# Ranking nanobody variants against an actinomycete protein

A phenylalanine projects from a loop of the target, a cytoplasmic protein from Actinomycetes, and a nanobody gathers its CDR1, CDR3 and framework side chains around that ring. The structures and binding effects described here may be plausible, but all are computed rather than measured.

Target sequence: MSAAGDRLQDTARRAALALPDVSHGYPFTPGLDVYKVAGKVFLIVTEDPDEQIITVKCEPEHARAQERGHASITPGRYLDKRHWISLGPGPGITERLVTDAVEDSYDLVAGQLPRRDRPSVR

Starting nanobody: EVQLVESGGGLVQPGRSLTLSCAASGFTVEDSVLGWYRQAPGKQRELVAAIFNSYTLYADSVKGRFTISRDNAKNSIYLQMNSLRPEDTALYYCARFEITNSNARLVWGQGTQVTVSS

Predicted structure:
Amino acid sequence: MSAAGDRLQDTARRAALALPDVSHGYPFTPGLDVYKVAGKVFLIVTEDPDEQIITVKCEPEHARAQERGHASITPGRYLDKRHWISLGPGPGITERLVTDAVEDSYDLVAGQLPRRDRPSVR
Amino acid sequence: EVQLVESGGGLVQPGRSLTLSCAASGFTVEDSVLGWYRQAPGKQRELVAAIFNSYTLYADSVKGRFTISRDNAKNSIYLQMNSLRPEDTALYYCARFEITNSNARLVWGQGTQVTVSS
């Protein structure tokens, strides 16, 4: 475990929980905390002490740009690598970048819901 | 097509060992979140062991007795079960955690029966 990894994951959790209609839990195994909006996944927090990452949905072109710009951003672990990225601690991985990544993922996922299922916006 | 096929179950006496196998097709086990679950009659299905990356997790009831492992060349995972007890009697399932269209789900094999009886 590292202090930078802890800060990254704490930032992601706070950003997710500040959004409307979010639930989370461990649907498969302890160690993978899965965040959902209306039953759809937008964030996974990987509680591996040796590899503290988060995984979020991302538009494919933006995902490639983020991967090019940051050594700690890689194609999504365990998931569709076109539409998901994983973020680990590292240079340039700021609180703002992490928060933006979580919020953008939420918006992508919520925007793909049928209109009647979308969370209320304030 | 994603498939998981379990094998290796059987009837064994307490204290004996058994190895379960799960052969995967349609995906690579190396890049997956996989695990073993079990369900005893009248009980809920429970996680026994999980593996992802190099990280393994075990239910408290099996720690020190069971070992999950992965063989990337055979695209398979295994469960080595030592010091078996009657309480380990259950239908054992291999499972894969997967996200499709932002839906989390588990893909299950058919299961293999383990019966521990004196």

Each mutant is compared with the working design, the best variant so far.

## 1. F97->V

Q: Binder F97, in CDR3, rests against that phenylalanine, target F28. Could you tell me whether F97->V loses or gains affinity?

A: Neither is predicted, so F97 stays. Valine still reaches target F28, which suggests that a smaller hydrophobic side chain can serve here.

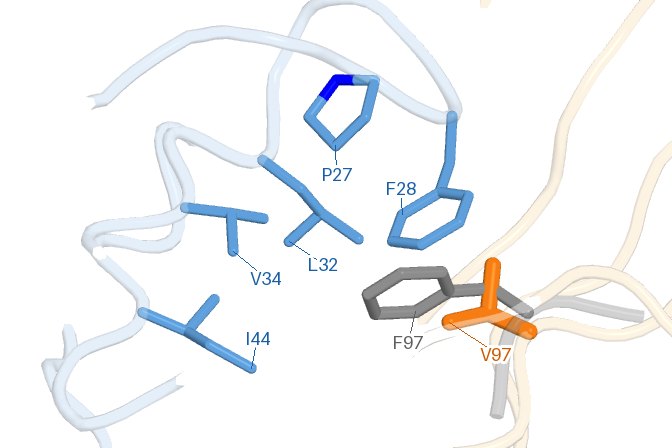
F97->V is shown near target F28, L32 and I44, with the old side chain gray, the new one orange and target residues blue. Only one of the repeated predictions is pictured each time, with dashes for its possible hydrogen bonds; the text follows the consensus of the predictions, so the two can differ.

## 2. S102->L

Q: In CDR3, binder S102 touches target K40 and hydrogen-bonds to K57, while its backbone pairs with that of target V41. Would binding be better or worse after S102->L?

A: Far worse, by prediction. No reliable bound structure emerges, but branched leucine may fit poorly where a small polar group sits.

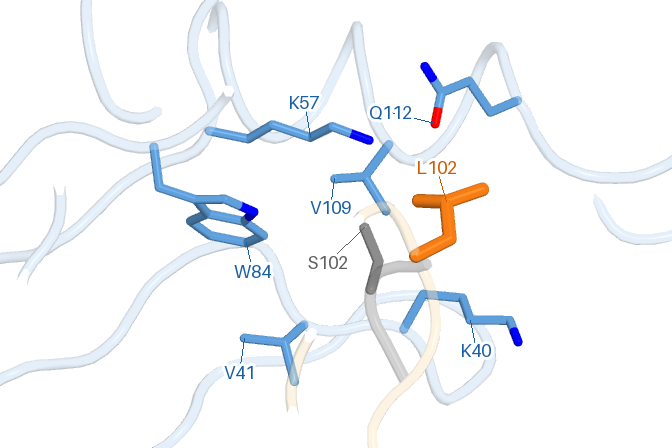
S102->L is shown with target K40, V41 and K57.

## 3. N101->T

Q: Binder N101, in CDR3, only grazes target K40. Does N101->T outperform the working design?

A: No, it is predicted to underperform badly, and its placement is uncertain. So faint a contact does not explain the loss; asparagine may help shape the loop.

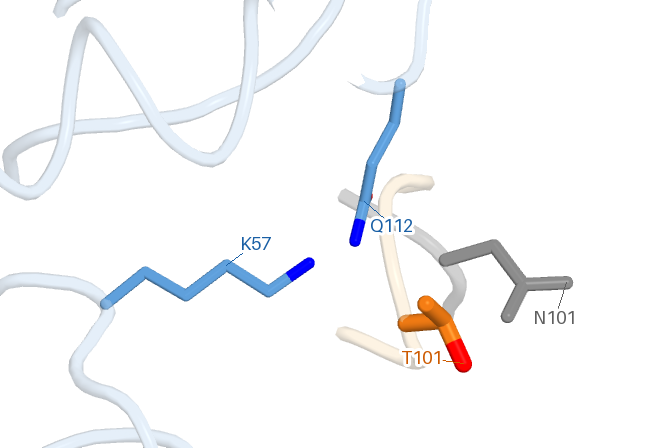
N101->T appears near target K57 and Q112.

## 4. Y55->H

Q: Binder Y55, in CDR2, lies against target loop residues D48 and P49. Does Y55->H make a weaker binder?

A: No, predicted binding is about unchanged. Histidine keeps both contacts, so a smaller ring seems sufficient, although binder F52 loses touch with target Y78.

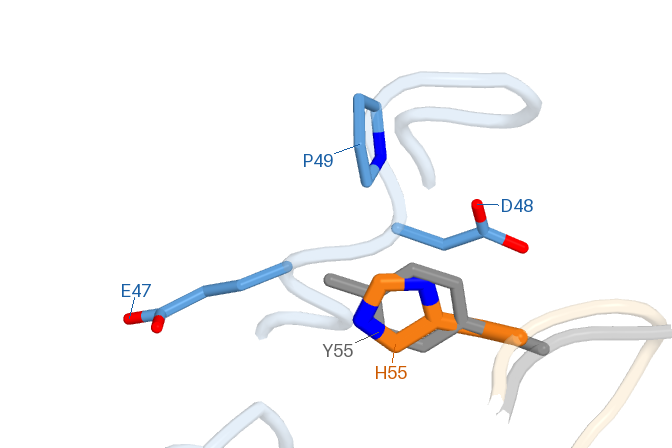
Y55->H is drawn beside target D48 and P49.

## 5. N103->E

Q: Binder N103, in CDR3, touches and hydrogen-bonds to target K40. Any binding penalty from N103->E?

A: None is predicted, and no bonus either. Glutamate forms a salt bridge with target K40, and binder D31 gains a hydrogen bond to the backbone of target Y78. The cost of taking water away from the charges may offset their attraction.

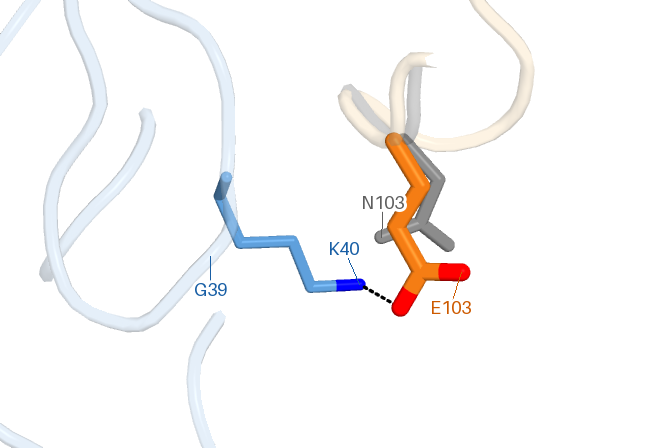
N103->E is shown with target G39 and K40.

## 6. D31->E

Q: Binder D31, in CDR1, forms a salt bridge with target K81. Does D31->E lose or gain affinity?

A: Neither, as modelled. Glutamate keeps the bridge, leans on target K81 and adds a backbone hydrogen bond with target Y78. Either acid seems able to reach the lysine.

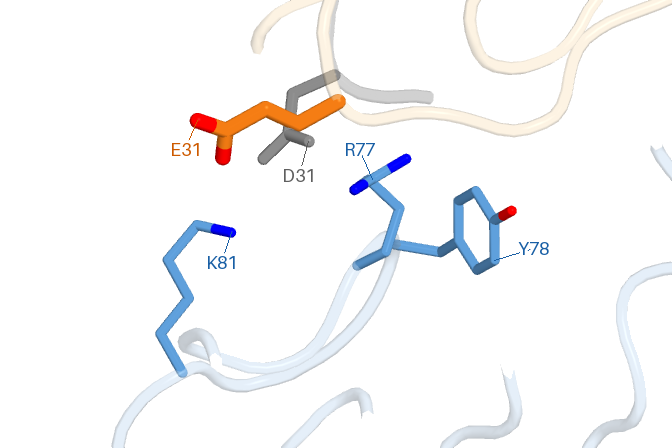
D31->E appears with target R77, Y78 and K81.

## 7. I99->F

Q: Binder I99, in CDR3, nestles among target V41, I44 and L79. Would the nanobody bind better or worse after I99->F?

A: Much worse, in the prediction. The ring keeps those neighbours and adds target Y78, but binder F52 loses its contact with that tyrosine, and binder S102 its bond to target K57. The extra bulk probably disturbs the surrounding interface.

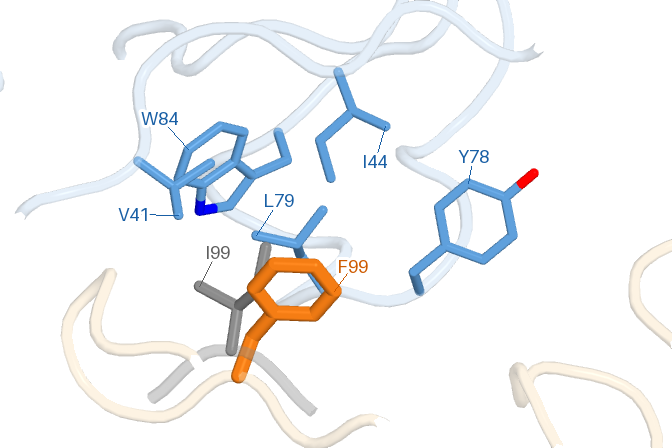
I99->F is shown among target V41, I44, Y78 and L79.

## 8. I99->Y

Q: The working design retains I99 against the hydrophobic patch of target V41, I44 and L79. Does I99->Y outperform it?

A: No, computed binding falls far short. There is no dependable structure to inspect, but together with phenylalanine this suggests that the patch has too little room for an aromatic ring.

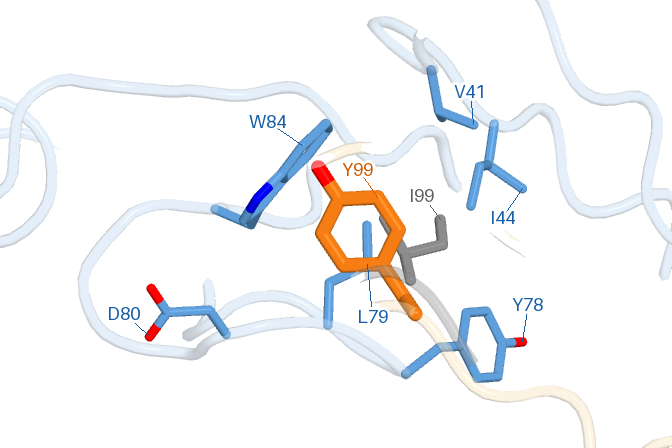
I99->Y is drawn with target V41, I44, L79 and W84.

## 9. N103->D

Q: Binder N103 still hydrogen-bonds to target K40. Does N103->D weaken binding?

A: No, binding is expected to stay similar. Aspartate touches target K40 and forms a salt bridge with it. As with glutamate, the charge seems to offer no net advantage, and N103 stays.

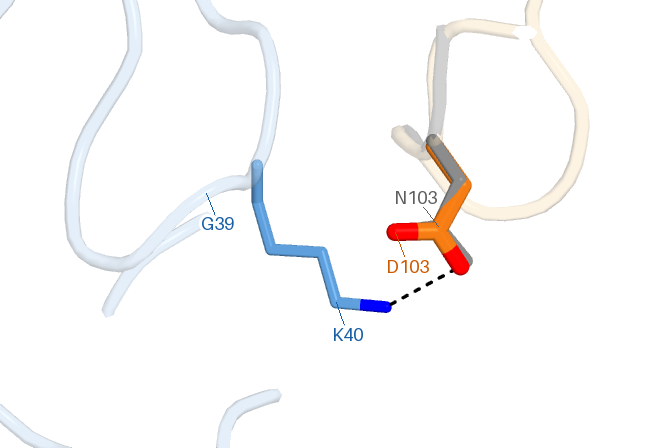
N103->D appears beside target G39 and K40.

## 10. F52->W

Q: Binder F52, in CDR2, fits against target G31, L32, T46 and Y78. Any binding penalty from F52->W?

A: Yes, a penalty is predicted. Tryptophan trades target T46 for T29, and binder N53 loses its hydrogen bond to target Y78. The larger ring probably has to sit differently, unsettling its neighbour.

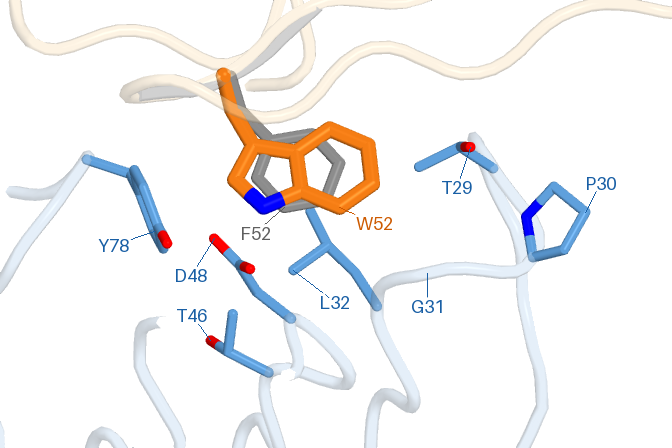
F52->W is shown with target T29, L32, T46 and Y78.

## 11. G35->E

Q: Binder G35, in CDR1, makes only glancing contact with target F28. Can you say whether G35->E loses or gains affinity?

A: It loses predicted affinity. Glutamate hydrogen-bonds to target T29, but binder L47 loses contact with that threonine, and binder N53 its bond to target Y78. One new bond may not repay crowding a charge into largely nonpolar surroundings.

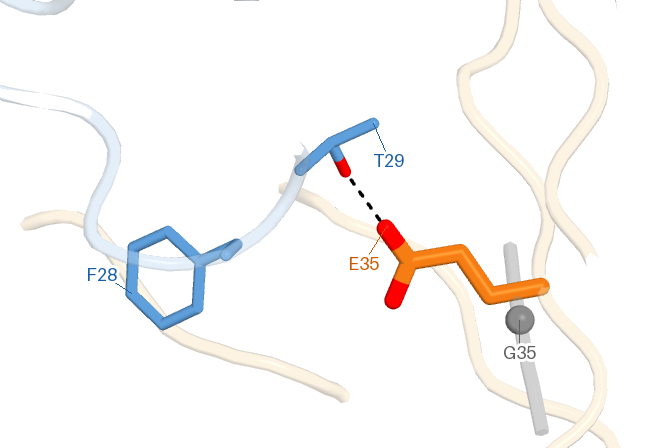
G35->E is drawn near target F28 and T29.

## 12. S102->M

Q: Binder S102 meets target K40, the V41 backbone and K57. Would binding be better or worse after S102->M?

A: Worse, as computed. Methionine keeps the backbone pairing and touches target K40, K57, V109 and Q112, but the hydrogen bond to K57 is gone. Its flexibility may explain why it costs less than leucine.

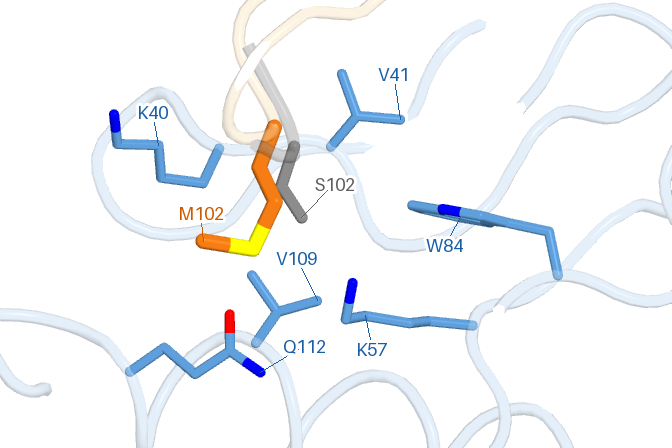
S102->M appears with target K40, K57, V109 and Q112.

## 13. A50->R

Q: Binder A50, in CDR2, sits against target T29. Does A50->R outperform the working design?

A: No, it is predicted to underperform by a wide margin. The complex cannot be modelled with confidence; a long, charged side chain probably finds no room against the target loop.

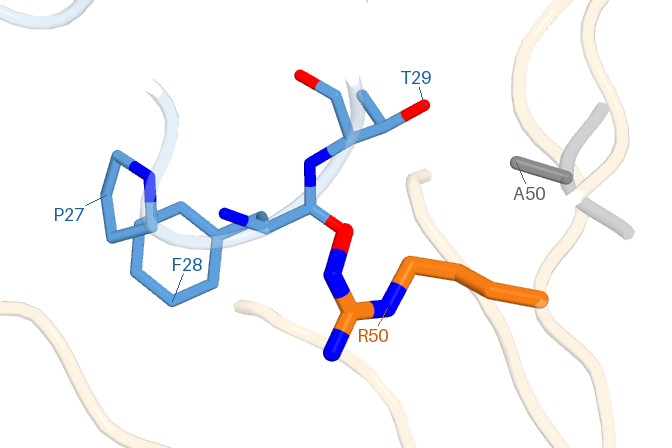
A50->R is shown beside target P27, F28 and T29.

## 14. A95->M

Q: Binder A95, at the base of CDR3, just brushes target F28. Does A95->M make a weaker binder?

A: No, modelled binding is much the same. Methionine also hardly reaches target F28, so its added length seems to contribute little.

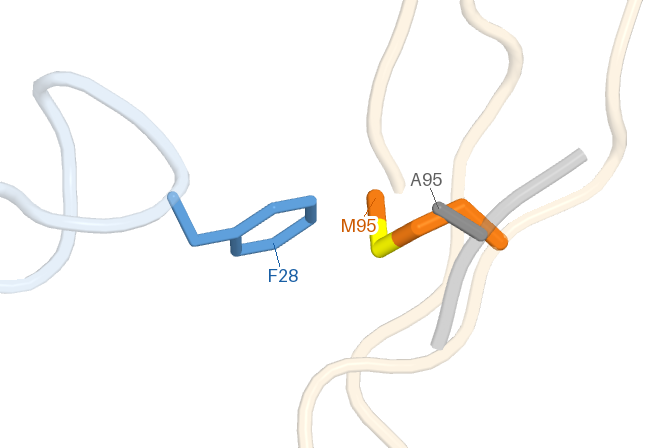
A95->M is drawn with target F28.

## 15. E30->D

Q: Binder E30, in CDR1, has no lasting contact with the target. Any binding penalty from E30->D?

A: None; the prediction is a bonus, and D30 enters the working design. Aspartate makes no steady contact either, but binder D31 gains a hydrogen bond to the backbone of target Y78. The effect may be indirect, though that bond also appears without benefit in mutant 5, so it is not a full explanation.

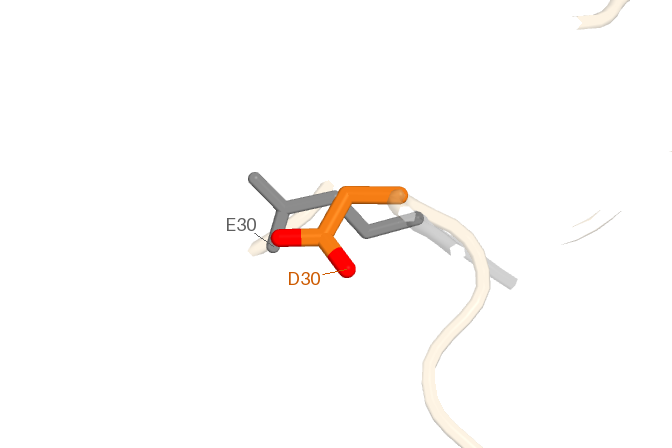
E30->D is shown with no target residue close enough to draw.

## 16. S102->Y

Q: In the new working design, S102 still touches target K40 and bonds to V41 and K57. Does S102->Y lose or gain affinity?

A: It loses a great deal of predicted affinity, and no trustworthy complex results. Like leucine and methionine, tyrosine is probably too large to reproduce serine's close polar fit.

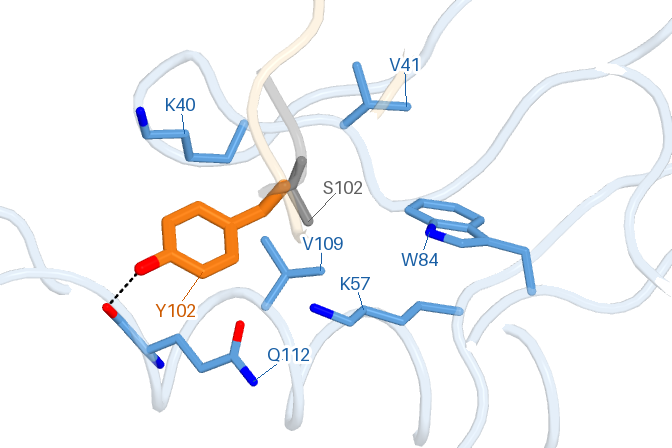
S102->Y appears among target K40, V41, K57 and W84.

## 17. N53->G

Q: Binder N53, in CDR2, now hydrogen-bonds to target E51 and Y78 and rests on that tyrosine. Would binding be better or worse after N53->G?

A: Better, by prediction, so G53 joins D30 in the working design. Glycine bonds to target Y78 through its backbone, while target R77 gains a hydrogen bond with the backbone of binder D30 and a salt bridge with binder D31. Removing the side chain may give the arginine access to CDR1.

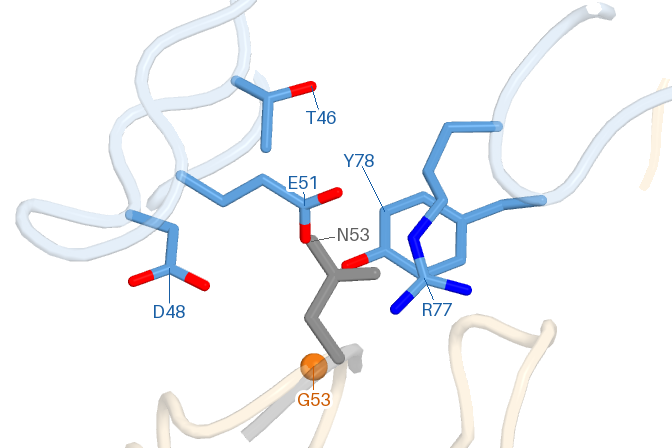
N53->G is shown with target E51, R77 and Y78.

## 18. L57->Y

Q: Binder L57, in CDR2, lies against target P30. Does L57->Y outperform the working design?

A: Yes, it is predicted to bind better, and the replacement is kept. Tyrosine still meets target P30. Nearby, binder S54 gains backbone and side-chain hydrogen bonds to target D48 and touches D50, while binder Y55 leaves target P49. Aromatic rings often stack well on proline, and this one may settle CDR2 against the acidic loop.

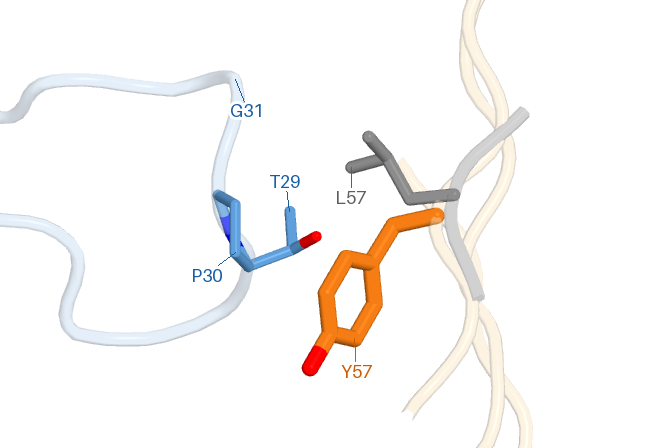
L57->Y is drawn beside target T29, P30 and G31.

## The highest-ranked design

The best variant carries E30->D, N53->G and L57->Y, and is predicted to bind far better than the start, with a confidently modelled interface.

Final nanobody: EVQLVESGGGLVQPGRSLTLSCAASGFTVDDSVLGWYRQAPGKQRELVAAIFGSYTYYADSVKGRFTISRDNAKNSIYLQMNSLRPEDTALYYCARFEITNSNARLVWGQGTQVTVSS

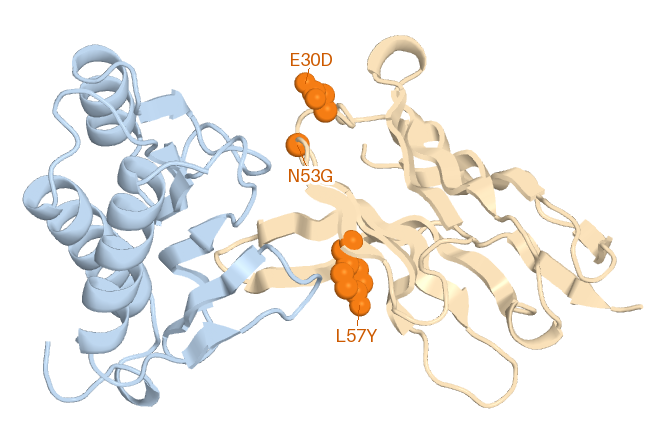
The whole final complex shows the target in pale blue, the binder in pale orange and the changed side chains as orange spheres.

## What this target wants from a binder

The predictions favor a hydrophobic cradle for target F28, built from binder V33, Y37, F97 and L106, with valine also tolerated at 97. Close fit seems to matter more than bulk: binder I99 suits the patch around target V41, I44 and L79, and binder F52 suits the surface formed by target L32, T46 and Y78.

Among polar contacts, they favor serine at binder 102, bonded to target V41 and K57, and an acid at binder 31 facing target K81. An amide or an acid serves equally at binder 103. Aspartate at binder 30, glycine at 53 and tyrosine at 57 are preferred, apparently in part for the contacts their neighbours then make.

The predictions advise against aromatic rings at binder 99, large side chains at 102, tryptophan at 52, threonine at 101, and long charged residues at 35 or 50, beside the target's phenylalanine loop.